The target is glutamate N-acetyltransferase from Peribacillus butanolivorans.

Target sequence: MLANGLNGEVDIADLRNALNKMSIEQSKEIACDVEGATKLLEVVVEETAHFEQAKKVAKSIVNSPLVKTAVFGTDPNWGRIAIAIGKCDKELEILPGTISISFGNIPVFEGKPVNELELTKVKYHLQETEIVIRVSLNLGKESATVWGCDLS

Starting minibinder sequence: DEEIEEEFEYVKELAEERFPDDEEVKEEVKEYYEEFKNATTVEEKLKVLDRFIPFVFLKMLYEEELENN

Here is the predicted structure of the unmutated complex.
Amino acid sequence: MLANGLNGEVDIADLRNALNKMSIEQSKEIACDVEGATKLLEVVVEETAHFEQAKKVAKSIVNSPLVKTAVFGTDPNWGRIAIAIGKCDKELEILPGTISISFGNIPVFEGKPVNELELTKVKYHLQETEIVIRVSLNLGKESATVWGCDLS
Amino acid sequence: DEEIEEEFEYVKELAEERFPDDEEVKEEVKEYYEEFKNATTVEEKLKVLDRFIPFVFLKMLYEEELENN
């Protein structure tokens, strides 16, 4: 239905949301279309000061060969993720006490490393075909999500 | 591999920038660097890096706690 939106576009937000949804699904398809890929990596970066920051950090994490090899080798290596964040961060200044890193919904770093029992739960998540890294910078309210796979 | 070398250099620069006057940190950075250079395989270099990163990050966290207390 478009009658009232034709003054230009009352439904631009709805159209933008639909296009974002399609873009997300296409990003997942492109990420998984690598020959021989067996796992999808989703990186969600949240609570950033602005969208460009979230996107830059998320891309740094998902494109890091060191993060990929740890994650796809079932190693919940928060340190490699932290450095991928920091490499973006001439502007951010890494404050370890303000960041959190989770695999799925299971934290591995919340201002400090988490205990070993939680790491066991994380190893089970890392065996799944879709692996999620969640990072919060606690700097604002913006977020971005990017996808990659276990090859390149 | 080149990415491993780049990651190590980044962590080293981070430590030097954040702790420029901490002689204990400088000494530890030197020791990690020597271990890294003496490592002969990619796997050994990664093991050094995996210890070096938490050292620097946890040191930064400890300094934050001291400043916030």

None of these binders has been made or tested; all structures and binding effects are computed predictions.

## Candidate 1: L58V

Binder L58 rests against target P113. With L58V introduced, predicted affinity holds steady. Valine still reaches P113, suggesting that a smaller nonpolar side chain suffices. The starting design remains the best design so far.

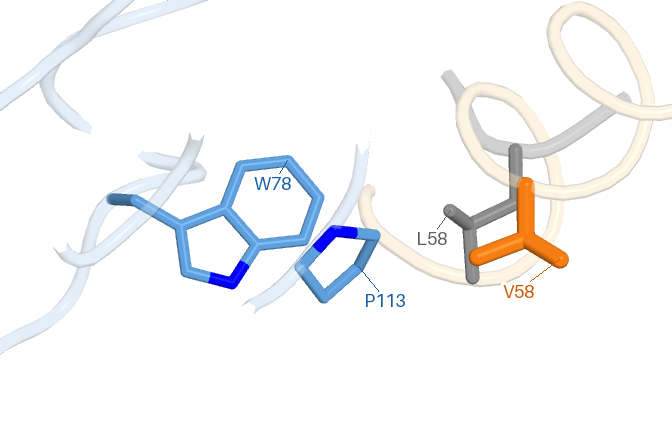
L58V near target W78 and P113, with the old side chain gray, the new one orange and target residues blue. Dashes in these pictures mark polar contacts in a single prediction; the description keeps to bonds found in a majority of the models.

## Candidate 2: Y10V, I53L

Binder Y10 lies against target I83, G86 and K87 and hydrogen-bonds to the G86 backbone; binder I53 touches target G79 and I83. Should the binder carry Y10V and I53L, its affinity is expected to fall. The variant cannot be placed reliably. Losing tyrosine's reach or isoleucine's shape could be responsible, and neither replacement is kept.

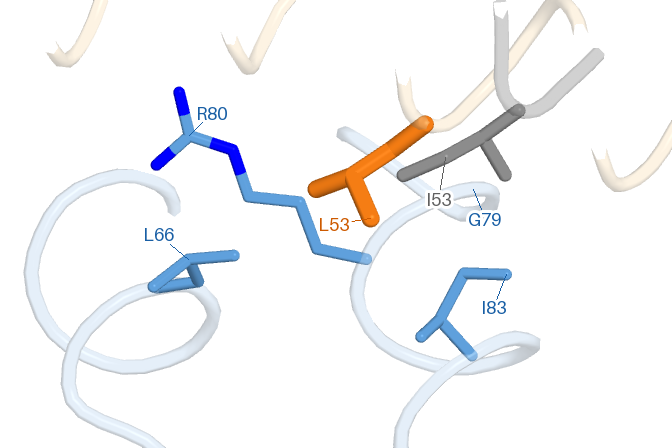
I53L near target L66, G79, R80 and I83.

## Candidate 3: R18K, L46I, F57Y

Binder R18 hydrogen-bonds to the target's I94 backbone, L46 grazes target L66 and R80, and F57 contacts target W78, A82, I83, I94 and P96. Predicted binding after R18K, L46I and F57Y is on par with the best design so far. K18 loses the hydrogen bond, I46 settles against L66, and Y57 gives up I94 and P96. Gains and losses may cancel, and nothing carries forward.

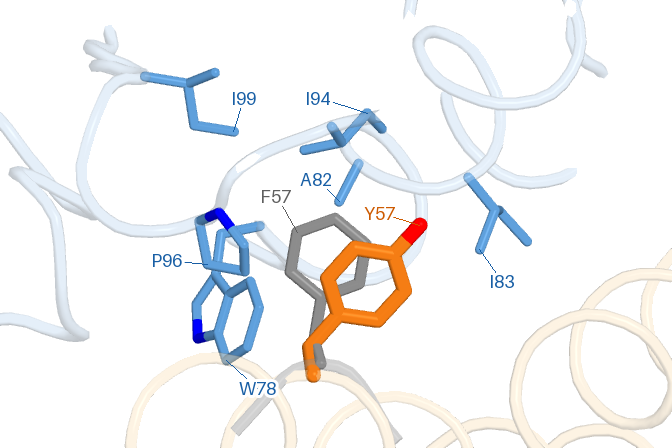
F57Y among target W78, A82, I83, I94 and P96.

## Candidate 4: V11Y, D50E, E64L

Binder V11 touches target I83. Binder D50 hydrogen-bonds to target N77 and forms a salt bridge with R80, while binder E64 meets target L95 and hydrogen-bonds to the G97 backbone. The predicted effect of V11Y, D50E and E64L is much weaker binding, so all are dropped. No dependable arrangement emerges. Crowding by tyrosine and disrupted polar contacts are both plausible causes.

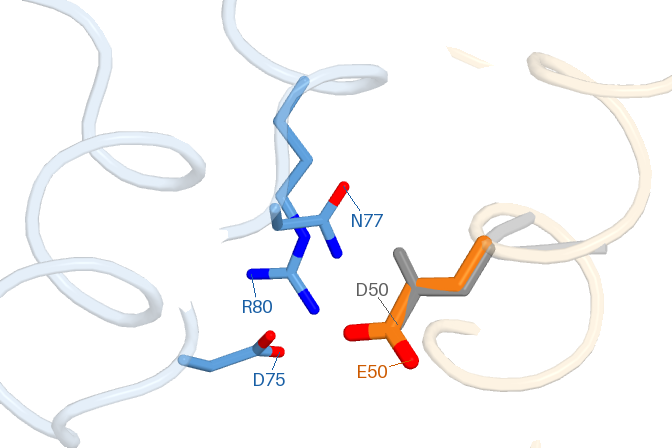
D50E overlaid on the earlier design's pose, near target D75, N77 and R80.

## Candidate 5: E3V, E7N, Y10L

Binder E3 touches target P65, E7 contacts target L66 and pairs with K87's charge, and Y10 hydrogen-bonds to target G86. The takeaway for E3V, E7N and Y10L: modelled binding holds steady. The salt bridge and hydrogen bond disappear, but V3 adds L66 and L10 retains target I83 and K87. Nonpolar contact may compensate. The starting design stays.

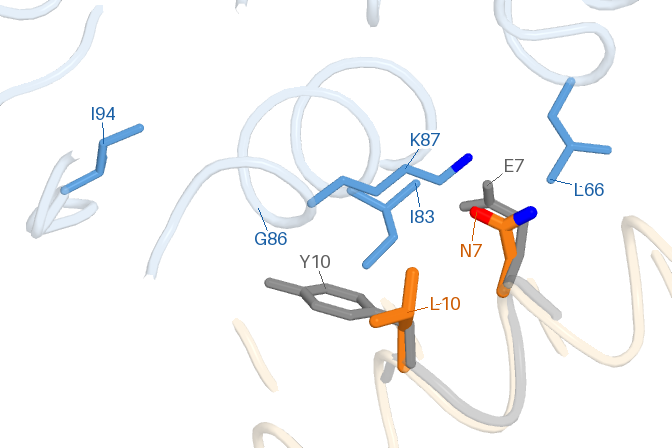
Y10L and E7N near target L66, I83, G86 and K87.

## Candidate 6: E7T, P54V

Binder E7 forms a salt bridge with target K87, and binder P54 sits against target W78. With E7T and P54V introduced, predicted affinity rises, and both carry forward. T7 hydrogen-bonds to K87 and still touches target L66, while V54 keeps the W78 contact. Removing proline may steady the binder's third helix, though neither replacement is tested alone.

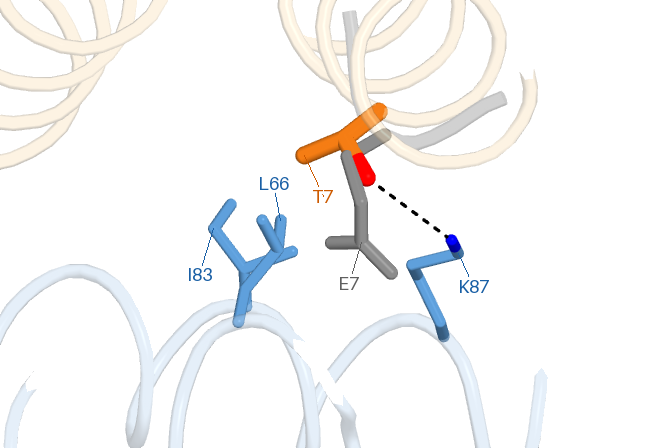
E7T near target L66, I83 and K87.

## Candidate 7: D50R

Binder D50 engages target N77 and R80 but lies near the target's negative D75. Should the binder carry D50R, its affinity is predicted to fall sharply. Its placement becomes uncertain. Arginine probably repels R80 and fits poorly, outweighing any attraction to D75. Aspartate stays.

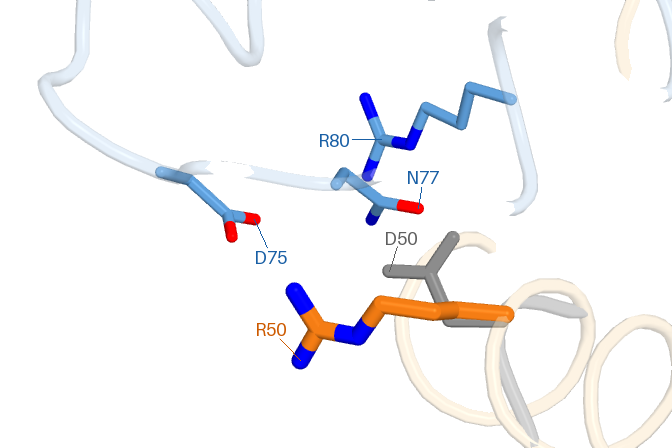
D50R overlaid on the earlier design's pose, near target D75, N77 and R80.

## Candidate 8: L14F

L14, in the binder's first helix, has no lasting target contact. Computed binding after L14F is worse than that of the best design so far, so leucine stays. F14 finds no steady partner either. Binder L61 gains target F109, but binder R18 and M60 lose their interactions with target I94, and binder F57 leaves target I83. The larger ring may shift its neighbours.

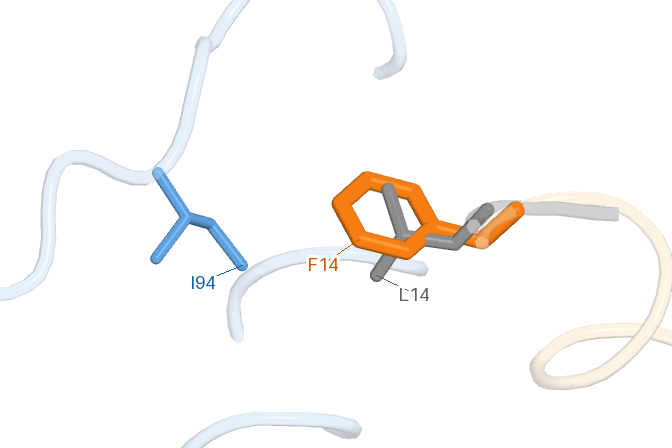
L14F near target I94.

## Candidate 9: L61F

Binder L61 nestles against target P96 and loop residues G111 and K112. The expected effect of L61F is weaker binding, and it is set aside. F61 keeps the loop contacts but loses P96, as does binder F57, although binder E64 gains it. An aromatic ring may be too bulky here.

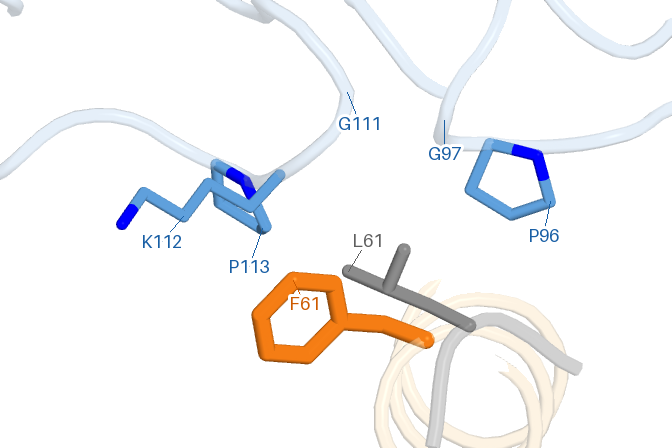
L61F near target P96, G111 and K112.

## Candidate 10: T7N

Binder T7 touches target L66 and hydrogen-bonds to K87. The takeaway for T7N: predicted binding holds steady. Asparagine preserves both interactions, although binder E3 loses a salt bridge to K87. Either small polar residue seems adequate, and threonine stays.

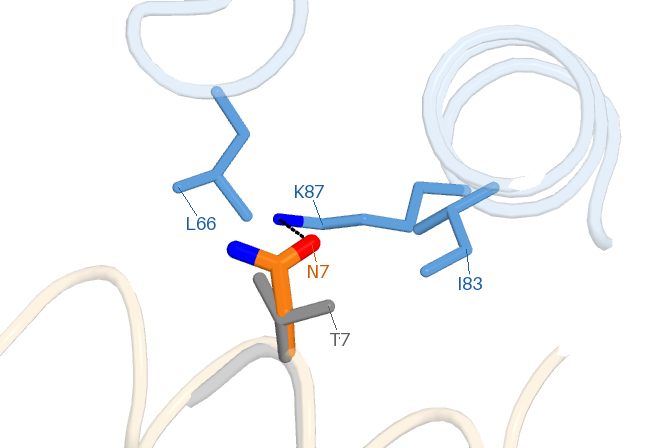
T7N near target L66, I83 and K87.

## Candidate 11: Y10R, L14V

Binder Y10 covers target I83, G86 and K87, while binder L14 has no steady partner. With Y10R and L14V introduced, predicted affinity falls steeply, and both are discarded. No reliable binding position is found. Arginine may be repelled by K87, but a cost from valine, which favours helices less than leucine does, cannot be excluded.

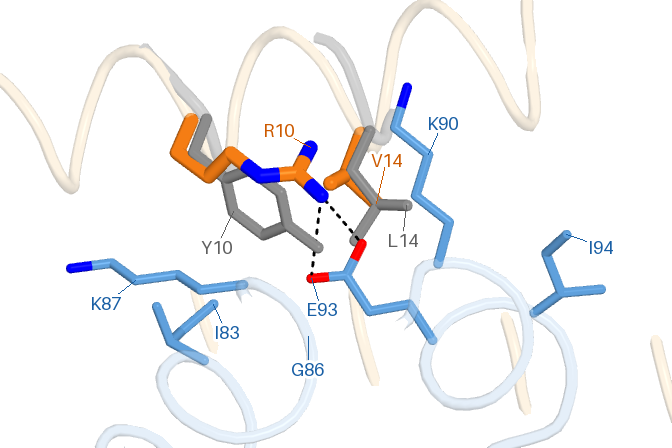
Y10R and L14V near target I83, G86, K87, K90, E93 and I94.

## Candidate 12: L61I

Binder L61 contacts target P96, G111 and K112. Should the binder carry L61I, its affinity is expected to rise, and the replacement is kept. I61 retains P96 and K112 and trades G111 for target F109, while binder E64 shifts from target L95 to P96. Isoleucine's branching apparently suits this nonpolar patch better than leucine's shape or phenylalanine's bulk.

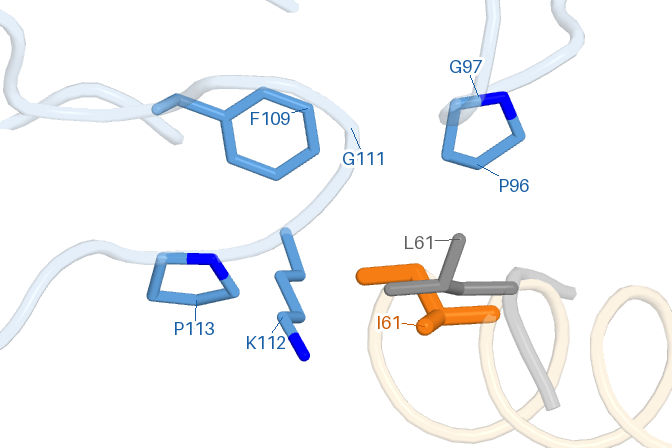
L61I near target P96, F109, G111 and K112.

## Candidate 13: T7E, V54P

Binder T7 hydrogen-bonds to target K87, and binder V54 touches target W78. Predicted binding after T7E and V54P, which restore the starting residues, is far worse than that of the best design so far. E7 regains its K87 salt bridge, but binder E3 loses its own, along with its contact with target L66. P54 still meets W78, so any cost from proline may lie in helix geometry. T7 and V54 stay, again supported only as a pair.

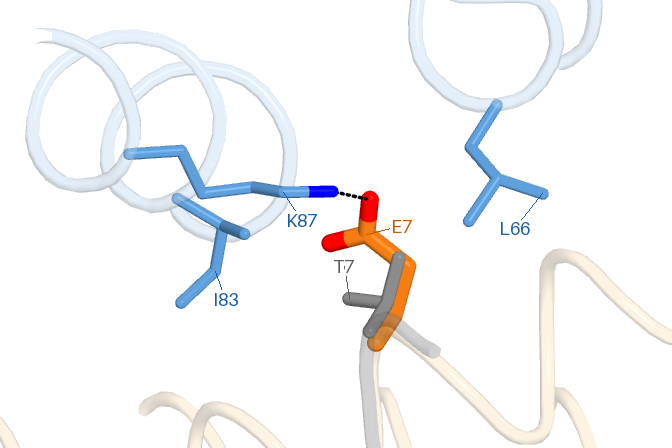
T7E near target L66, I83 and K87.

## Candidate 14: D50W

Binder D50 links target N77 and R80. The modelled effect of D50W is far weaker binding, and it is rejected. The complex has no trustworthy arrangement. Tryptophan is bulky and cannot form the salt bridge; alongside the arginine and glutamate variants, this suggests that charge, and possibly short length, matters here.

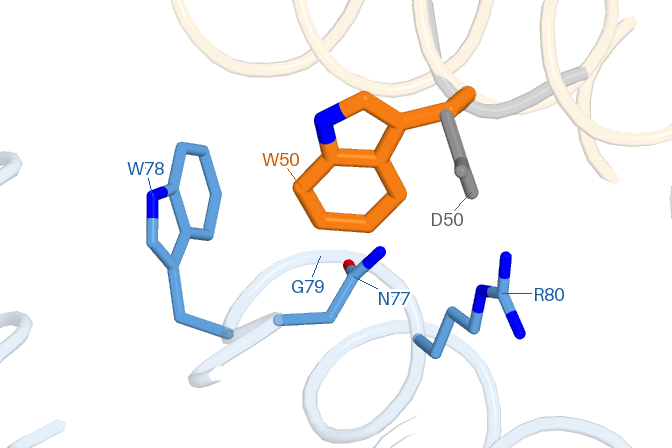
D50W overlaid on the earlier design's pose, near target N77, W78, G79 and R80.

## Candidate 15: E28M, F57I, E64M

Binder E28 has no regular target contact, F57 spans target W78, A82, I83, I94 and P96, and E64 touches target P96 and hydrogen-bonds to the G97 backbone. The takeaway for E28M, F57I and E64M: predicted binding improves, and all carry forward.

I57 contacts target W78 and F109, M64 keeps P96 without the hydrogen bond, and M28 stays off the interface. Binder Y10 and L14 now reach target E93, Y10 with a hydrogen bond, while binder R18 loses its bond to I94. A smaller residue at 57 may let the binder reseat, but no single replacement can be credited.

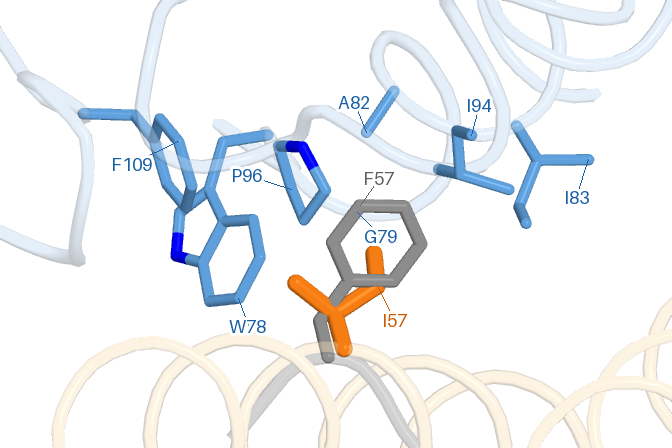
F57I among target W78, A82, I83, I94, P96 and F109.

## Candidate 16: E65A

E65, in the binder's third helix, makes no consistent target contact. With E65A introduced, computed affinity falls, so glutamate stays. Alanine makes none either, and the contacts do not explain the loss.

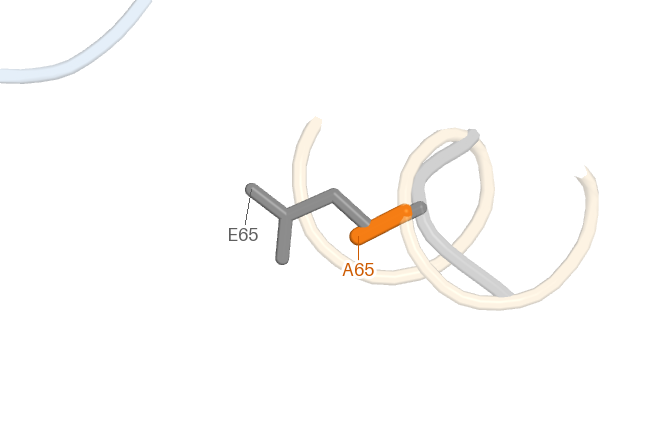
E65A, with no target residue close enough to draw.

## Candidate 17: E67A

Binder E67, near the end of that helix, also lacks a steady target partner. Should the binder carry E67A, its affinity is expected to hold steady. Alanine likewise stays off the target, which may explain the tolerance. It is not adopted.

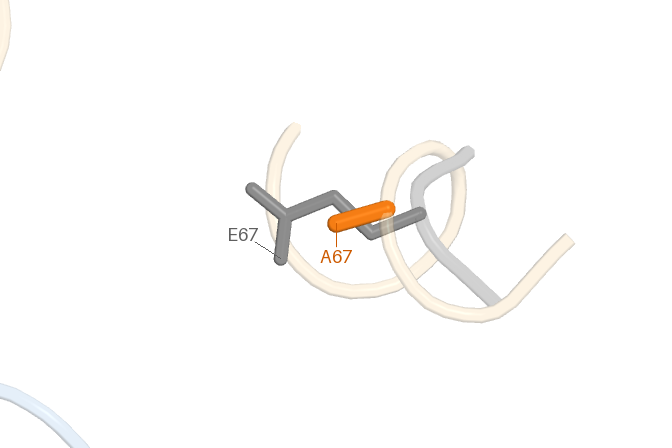
E67A, with no target residue close enough to draw.

## Candidate 18: V25A

V25 lies in the binder's second helix, outside the interface. Predicted binding after V25A is on par with the best design so far. Alanine adds no contact, suggesting little role in recognition, and valine stays.

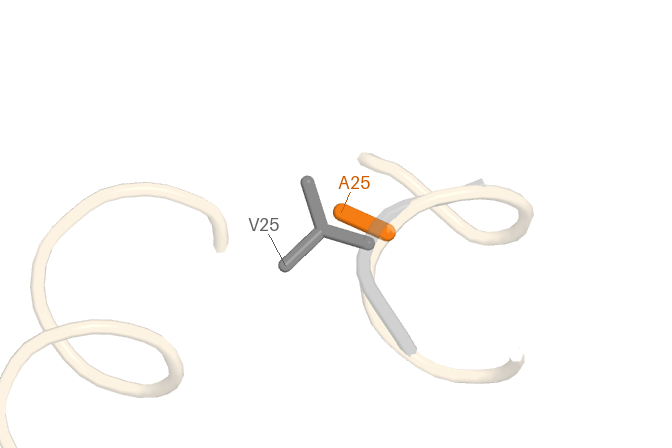
V25A, with no target residue close enough to draw.

## The final design and the target's preferences

The overall best is candidate 15, carrying E7T, E28M, P54V, F57I, L61I and E64M. It is predicted to bind far better than the start, with a confidently modelled interface.

Final sequence: DEEIEETFEYVKELAEERFPDDEEVKEMVKEYYEEFKNATTVEEKLKVLDRFIVFVILKMIYEMELENN

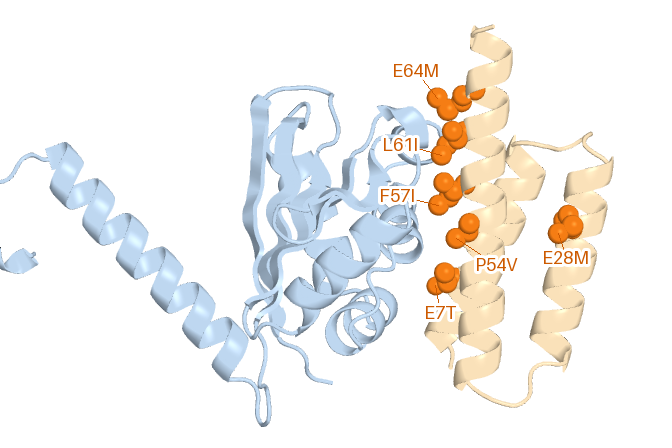
The final complex, with the target pale blue, the binder pale orange and side chains that differ from the start as orange spheres.

The predictions favour an interface carried by the binder's first and third helices. On the first, a small polar residue at 7 suits target K87, and tyrosine at 10 lies against target I83 while hydrogen-bonding to G86 and E93. Leucine at 10 is tolerated in one combination, whereas combinations with valine or arginine fare worse.

On the third helix, the predictions most clearly favour keeping aspartate at 50, facing target N77 and R80. Beyond it they favour nonpolar, nonaromatic side chains: I53 against target G79 and I83, V54 and I57 against target W78, I61 against target P96 and F109, and M64 against P96. Among these, only I61 shows a predicted gain in isolation.

The predictions argue against arginine or tryptophan at binder position 50, phenylalanine at 14 or 61, restoring E7 and P54 together, and alanine at 65.